The binder, a nanobody, covered a surface of the target, a VOC domain-containing protein, where a helix ran into a long loop. A leucine and a proline formed a small hydrophobic patch there, bordered by arginines and acidic residues.

Target sequence: MSCRISEIVVDARDPERLARFWSDVLGFVELSREDGAIEIGPASGFGGPQPTLLFIPVAEPTPGKLRLHFDVNPTDGDQERELTRLLELGARPTDVGQADSASWHVLADPEGNEFCLLRRRLDQL

Starting binder sequence: EVQLVESGGGLVQAGGSLRLFCAASGFTLSEYFTAWLRQAPGKRREWVALILSSGKTFYADSVKDRFTISRDNAKNTVSLQMNSLKPEDTAIYFCARFSDDGSSLWGQGTQVTVSS

The two are predicted to dock like this:
């Protein structure tokens, strides 16, 4: 007997902007919207193999280094092509002291939330 | 009114060097991260080099150790020194500023042609 991670909730200053960014990054669509909060996920909806994301409006999200972050992988091209796409979507490269030889890119979303683009290509779900 | 203008492109033989410049007006380059990207005929646009507001730099694997991005804050310019050029470096090179809001500002591009 165990739980599943069904949804990840993110505090956002601008839920619409984060929802748009992460939908483009992950190939997700808007699933629901209520009271300024926006839920995105695969077109198949909640409860599938990938968790959904819920962006909740918060005027001042807690500042500082995140205790959790996403790792994402390319699914269509290689890491270099995916980094180009993410930069054009608004991702920001970030220096957190990673080695020059690191195989991942450290990025921030439009609200400064850190995430990593890994090298290994994975299959789309 | 904000602009980026690239210059320094041209025809060069393989093994040669070229220096590209990107001049910014209407905003301060050091407040943003700036990228050089390139697009060869029939190919998708690809990143080449990045410089953060902090001055930290990153390079695509295909150009690492051959290209150097640098910024001159007094002149409000970013440059790309390209050494050991290869025919596969032939492309239109763009300077771009990327903003936190997802918007981007692009120059018109400068052609670099590397003959074998």
């Amino acid at each position: 007997m165990s739980c599943r991670i069904s949804e990840i909730v993110v505090d956002a200053r601008d839920p619409e902007r984060l929802a748009r960014f992460w939908s483009d990054v992950l190939g997700f669509v808007e699933l629901s919207r209520e009271d300024g909060a926006i839920e995105i996920g695969p077109a198949s909806g909640f409860g599938g193999p990938q968790p959904t994301l819920l962006f909740i409006p918060v005027a001042e999200p807690t500042p500082g280094k995140l205790r959790l972050h996403f790792d994402v992988n390319p699914t269509d091209g290689d890491q270099e092509r995916e980094l180009t796409r993410l930069l054009e979507l608004g991702a920001r490269p970030t220096d957190v002291g990673q080695a020059d030889s690191a195989s991942w890119h450290v990025l921030a979303d439009p609200e400064g939330n850190e995430f990593c683009l890994l090298r290994r290509r994975l299959d789309q779900l | 009114e904000v602009q980026l203008v690239e210059s320094g492109g041209g025809l060069v033989q393989a093994g040669g060097s070229l220096r590209l410049f990107c001049a910014a007006s209407g905003f301060t380059l050091s407040e943003y991260f700036t990228a050089w990207l390139r697009q060869a005929p029939g190919k998708r646009r690809e990143w080449v080099a990045l410089i953060l507001s902090s001055g930290k730099t990153f390079y695509a694997d295909s150009v690492k150790d051959r290209f150097t991005i640098s910024r001159d804050n007094a002149k409000n310019t970013v440059s790309l020194q390209m050494n050991s050029l290869k025919p596969e470096d032939t492309a239109i090179y763009f300077c771009a500023r990327f903003s936190d809001d997802g918007s981007s500002l692009w120059g018109q591009g400068t052609q670099v042609t590397v003959s074998s």

All structures and binding outcomes were computed from modelled interfaces, and none was measured.

Initially, binder F33, L50 and F98 surrounded the patch at target L87 and P93. Binder framework residues, including R45 and W47, lay against the helix, while CDR2 followed the loop toward target D100. Each step altered the best design so far, called the parent sequence.

## Step 1: F58→M and D101→N

F58→M with D101→N in the binder was expected to leave affinity intact. In CDR2, F58 had grazed target P93, T94 and Q98, whereas the flexible methionine rested on P93. CDR3 position 101 only brushed target R17, with or without its charge. Neither replacement was kept.

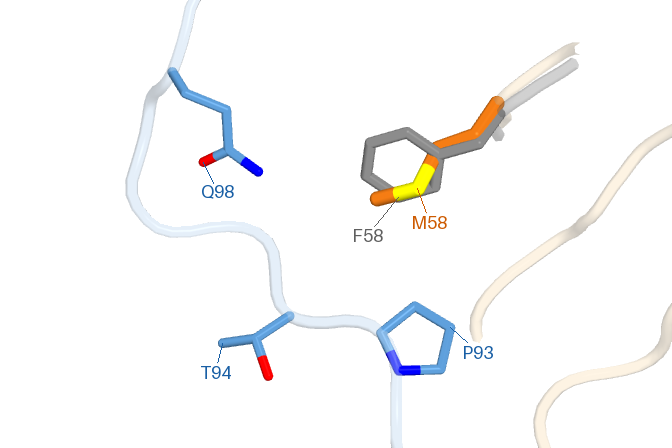
F58→M near target P93, T94 and Q98, with the old side chain gray, the new one orange and target residues blue. Each close-up shows one of several predicted models, with close polar atoms joined by dashes; only those that persist from model to model count as bonds in the text.

## Step 2: L50→Y

With L50→Y, predicted binding came out about equal to the parent sequence's. This CDR2 residue stayed on target P93 but exchanged target L87 for packing and a hydrogen bond with H105. Other hydrogen bonds formed while binder K56 lost its salt bridge, so gains may have offset losses. Leucine was retained.

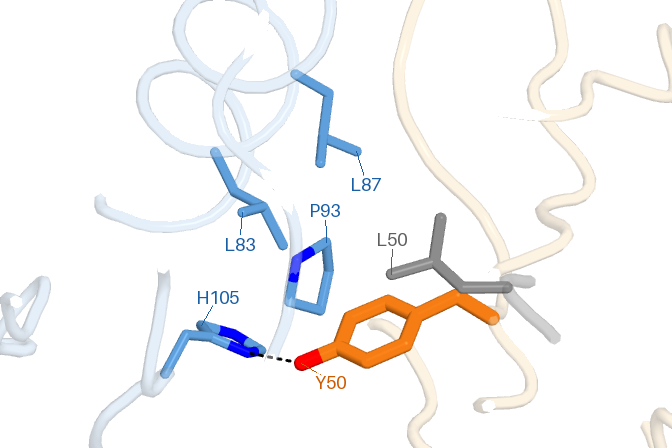
L50→Y among target L83, L87, P93 and H105.

## Step 3: L52→Y

The L52→Y variant was predicted to bind worse. The CDR2 tyrosine added target D95 to leucine's contacts with P93 and T94, but binder K56 switched its salt bridge from target D100 to D95, and binder F33 left target L87. The bulkier ring may have disturbed its neighbours, and it was discarded.

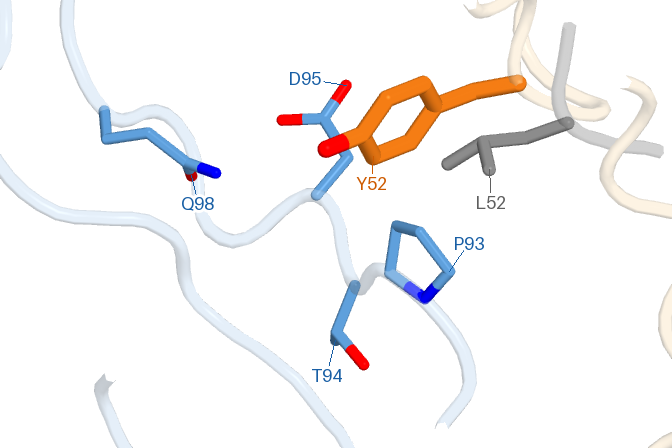
L52→Y beside target P93, T94 and D95.

## Step 4: F98→W and S104→P

When the binder took on F98→W and S104→P in CDR3, its predicted engagement was enhanced. Phenylalanine had lain against target L87 and E88. Tryptophan gave up E88 but stayed on L87 and hydrogen-bonded to its backbone, as an indole NH can and a phenyl ring cannot. Position 104 had no stable contact before or after. Both replacements entered the parent sequence.

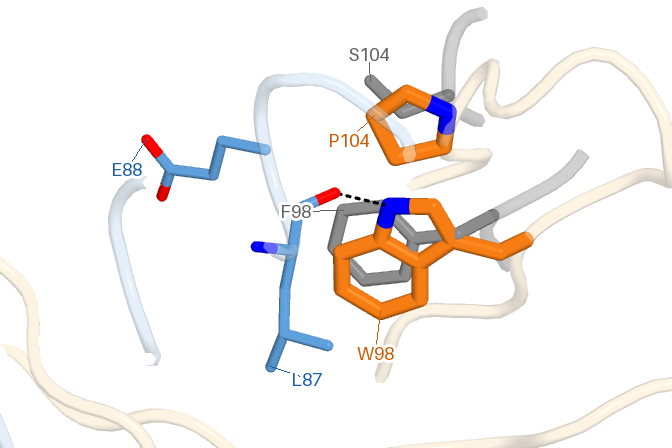
F98→W and S104→P, with target L87 and E88.

## Step 5: D101→E and G102→P

The binder with D101→E and G102→P was a weaker predicted hit than the parent sequence. Both CDR3 positions remained peripheral: 101 still skimmed target R17, and 102 shifted its faint contact from target G90 to R17 and L89. The contacts explained little, although proline may have constrained the loop unfavourably. Both were dropped.

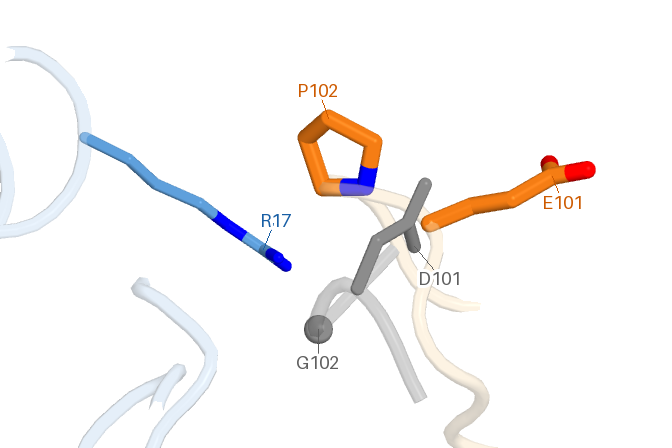
D101→E and G102→P near target R17, with the old binder laid onto the new pose.

## Step 6: W98→F

W98→F in the binder was expected to lower affinity. Phenylalanine still met target L87 but lacked the hydrogen bond to its backbone. Because binder P104 remained, this reversal isolated a benefit from tryptophan, plausibly through that bond. W98 stayed.

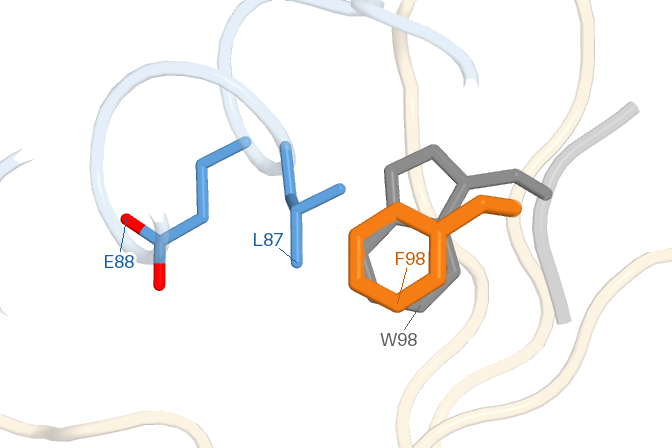
W98→F beside target L87 and E88.

## Step 7: F33→L

With F33→L, computed binding came out weaker. The CDR1 phenylalanine had spanned target L87, R92 and P93, whereas leucine reached only P93. Some of that lost packing may have mattered, and binder D61 also lost a backbone hydrogen bond with target E80. The parent sequence was unchanged.

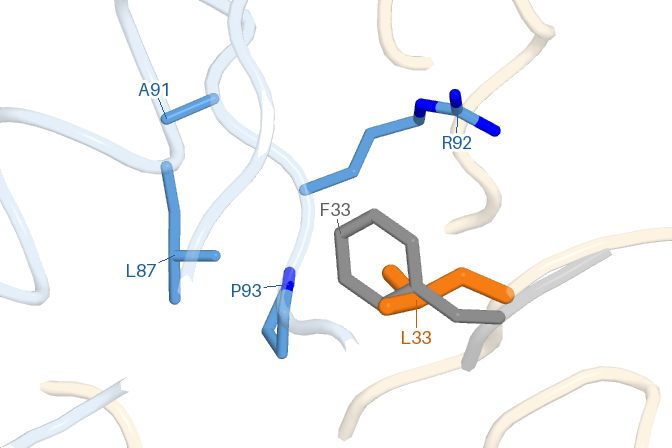
F33→L facing target L87, R92 and P93.

## Step 8: K56→N

The K56→N variant was predicted to bind far worse and was discarded. The CDR2 lysine had lain along target D95 and formed a salt bridge with target D100. The variant could not be placed reliably, so its contacts were unknown, but a short, neutral amide presumably suited this acidic stretch poorly.

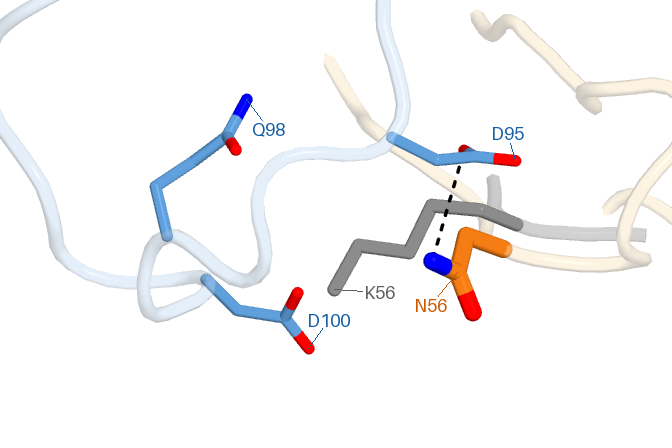
K56→N with target D95, Q98 and D100.

## Step 9: L52→F

Once the binder carried L52→F, its modelled engagement was impaired. Both side chains contacted target P93, T94 and D95, so local contacts did not explain the result. Despite gains elsewhere, binder F33 lost target R92, again suggesting that a ring at 52 unsettled nearby packing. Leucine remained.

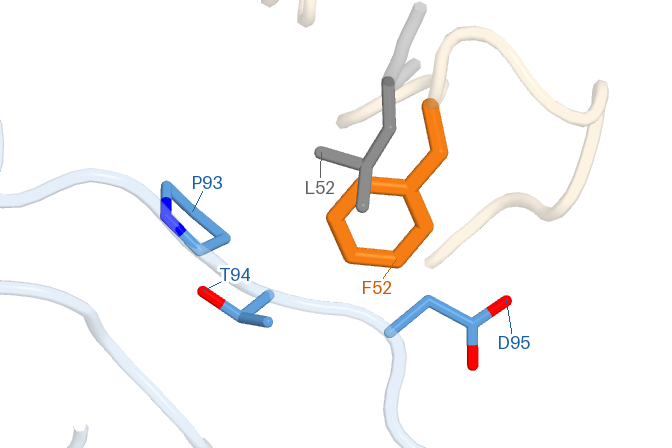
L52→F against target P93, T94 and D95.

## Step 10: F33→V

The binder with F33→V was a stronger predicted hit and became the parent sequence. Valine released target L87 but held P93 and, unlike leucine, R92. Binder S54 gained a hydrogen bond to target D95, and binder W98 reached target G90. A compact side chain that preserved the R92 contact may have let its neighbours settle closer.

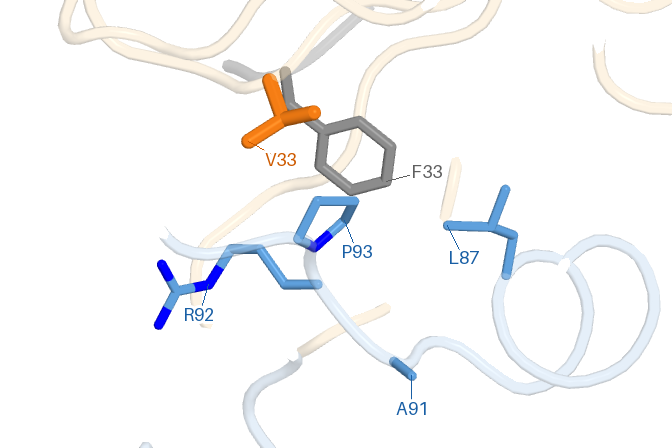
F33→V facing target L87, R92 and P93.

## Step 11: S99→T and S103→T

S99→T with S103→T in CDR3 was expected to leave affinity about the same. Position 99 still only grazed target R92, while 103, previously without a stable partner, hydrogen-bonded to target R17. Additional contacts at this edge brought no evident benefit, and both serines were kept.

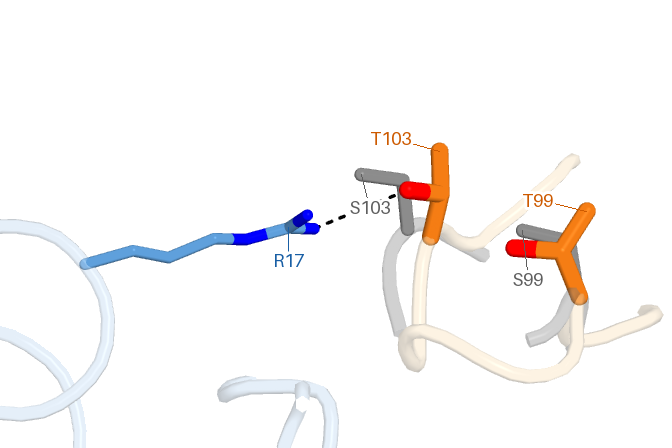
S99→T and S103→T, with target R17.

## Step 12: K56→Y and W98→I

With K56→Y and W98→I, predicted binding came out far weaker. Tyrosine stayed on target D95 but lost the salt bridge to target D100 and the hydrogen bond to the backbone of target Q98. Isoleucine retained target R92 but lost G90 and L87, including the backbone bond. Either replacement could have been responsible, and neither was kept.

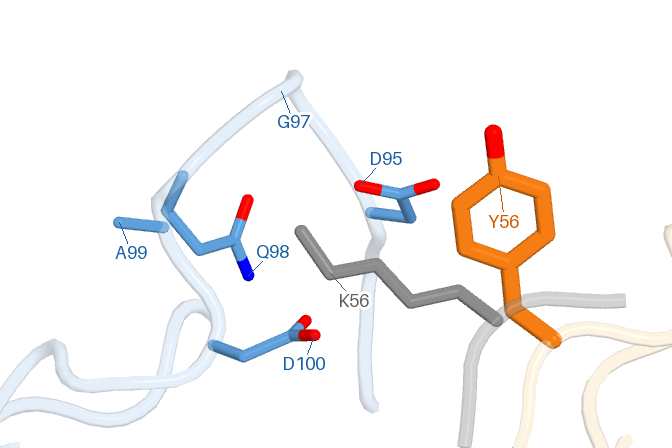
K56→Y beside target D95, Q98 and D100.

## Step 13: Y32→L and V33→E

The variant with Y32→L and V33→E in CDR1 was predicted to bind better. Glutamate gave up valine's contact with target P93 but added a salt bridge to the packing on R92, while position 32 had no lasting contact in either form. Binder W98 gained a hydrogen bond to the target G90 backbone, although binder K56 lost its bridge to target D100. The new charge pair was a plausible cause, but was not tested alone. Both replacements were carried forward.

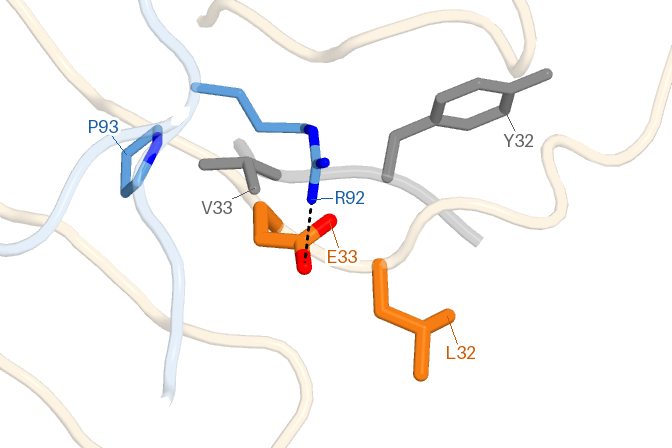
Y32→L and V33→E, with target R92 and P93.

## Step 14: E33→R

When the binder took on E33→R, its predicted engagement was severely impaired. No dependable binding arrangement emerged. The replacement put a positive charge where glutamate had paired with target R92, so repulsion was a reasonable inference. E33 was retained.

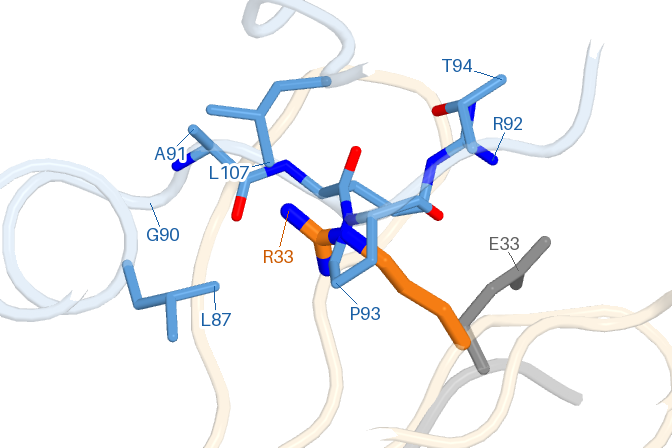
E33→R near target L87, R92 and P93, with the variant laid onto the earlier design's pose.

## Step 15: E33→D

The binder with E33→D was a far weaker predicted hit and was set aside. Aspartate kept the charge but lost the salt bridge, merely brushing target R92 and P93. Binder W98 also lost its bond to target G90. Being one methylene shorter, aspartate apparently lacked the necessary reach.

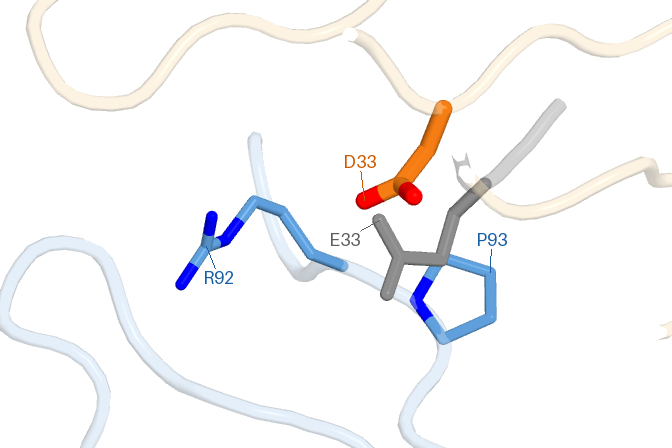
E33→D opposite target R92 and P93.

## Step 16: S54→A and D101→E

S54→A with D101→E was expected to lower affinity. In CDR2, alanine lacked the hydroxyl that had bonded to target D95. In CDR3, a backbone hydrogen bond between position 101 and target R17 gave way to a glancing contact. Either loss may have contributed, and the parent sequence stood.

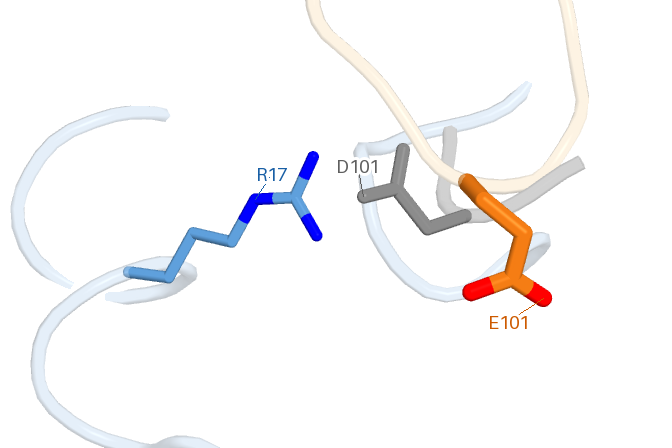
D101→E near target R17.

## Step 17: L52→Y and S103→W

With L52→Y and S103→W, modelled binding came out weaker. Tyrosine added target T94 to leucine's contacts with P93 and D95, while tryptophan replaced serine's hydrogen bond to target R17 with packing. The result agreed with the earlier aromatic replacements at 52, although the effects could not be separated. Neither was adopted.

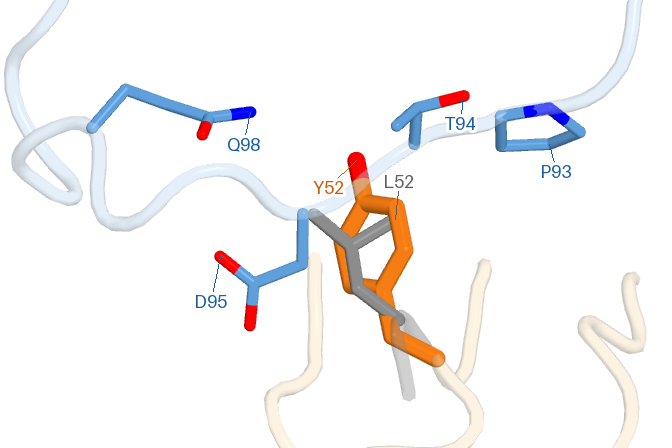
L52→Y alongside target P93, T94 and D95.

## Step 18: F58→L and W98→Q

The variant with F58→L and W98→Q was predicted to bind far worse and was not kept. Leucine scarcely reached target H105, on which phenylalanine had rested. Glutamine hydrogen-bonded to the backbone of target G90 and R92 but lost tryptophan's packing on L87, A91 and P93. Polar bonds apparently did not compensate for removing both aromatic side chains.

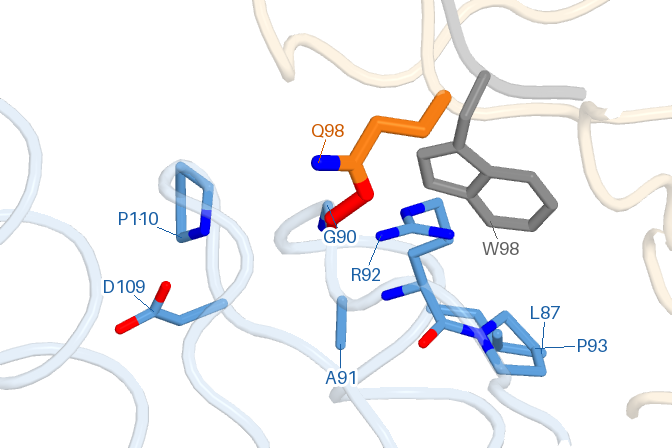
W98→Q among target L87, G90, A91, R92 and P93.

## The resulting design and the target's preferences

The best design was that of step 13. It carried Y32→L, F33→E, F98→W and S104→P and was predicted to bind far better than the starting binder, with a confidently modelled interface.

Final binder sequence: EVQLVESGGGLVQAGGSLRLFCAASGFTLSELETAWLRQAPGKRREWVALILSSGKTFYADSVKDRFTISRDNAKNTVSLQMNSLKPEDTAIYFCARWSDDGSPLWGQGTQVTVSS

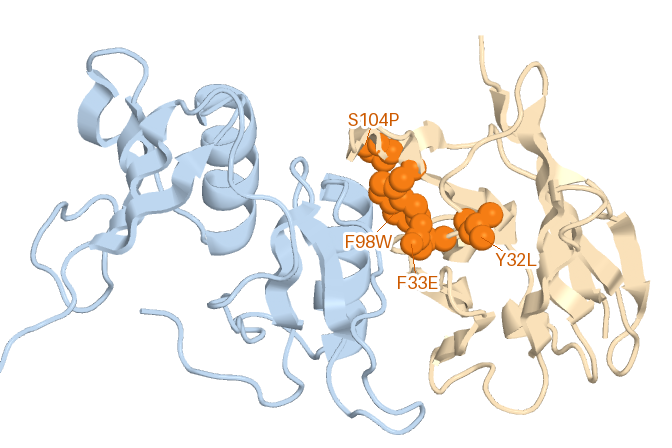
The final complex, with the target pale blue, the binder pale orange and side chains that differ from the start as orange spheres.

The predictions favoured tryptophan at binder position 98, combining broad packing around target L87 and P93 with a hydrogen bond to the target backbone. At binder 33 they favoured glutamate, long enough to pair with target R92, and at binder 56 lysine, facing target D95 and D100. Leucine was preferred at binder 52, while support for binder S54 and F58 came only from paired replacements. Binder R45 and W47 held the target helix but were never varied.

The predictions disfavoured arginine, aspartate or leucine at binder 33, aromatic rings at 52, loss of the lysine at 56 and smaller side chains at 98. None of the CDR3 replacements near target R17 gave a predicted gain. Overall, they favoured a large aromatic side chain on the hydrophobic patch, flanked by complementary charges with enough reach to meet the target loop.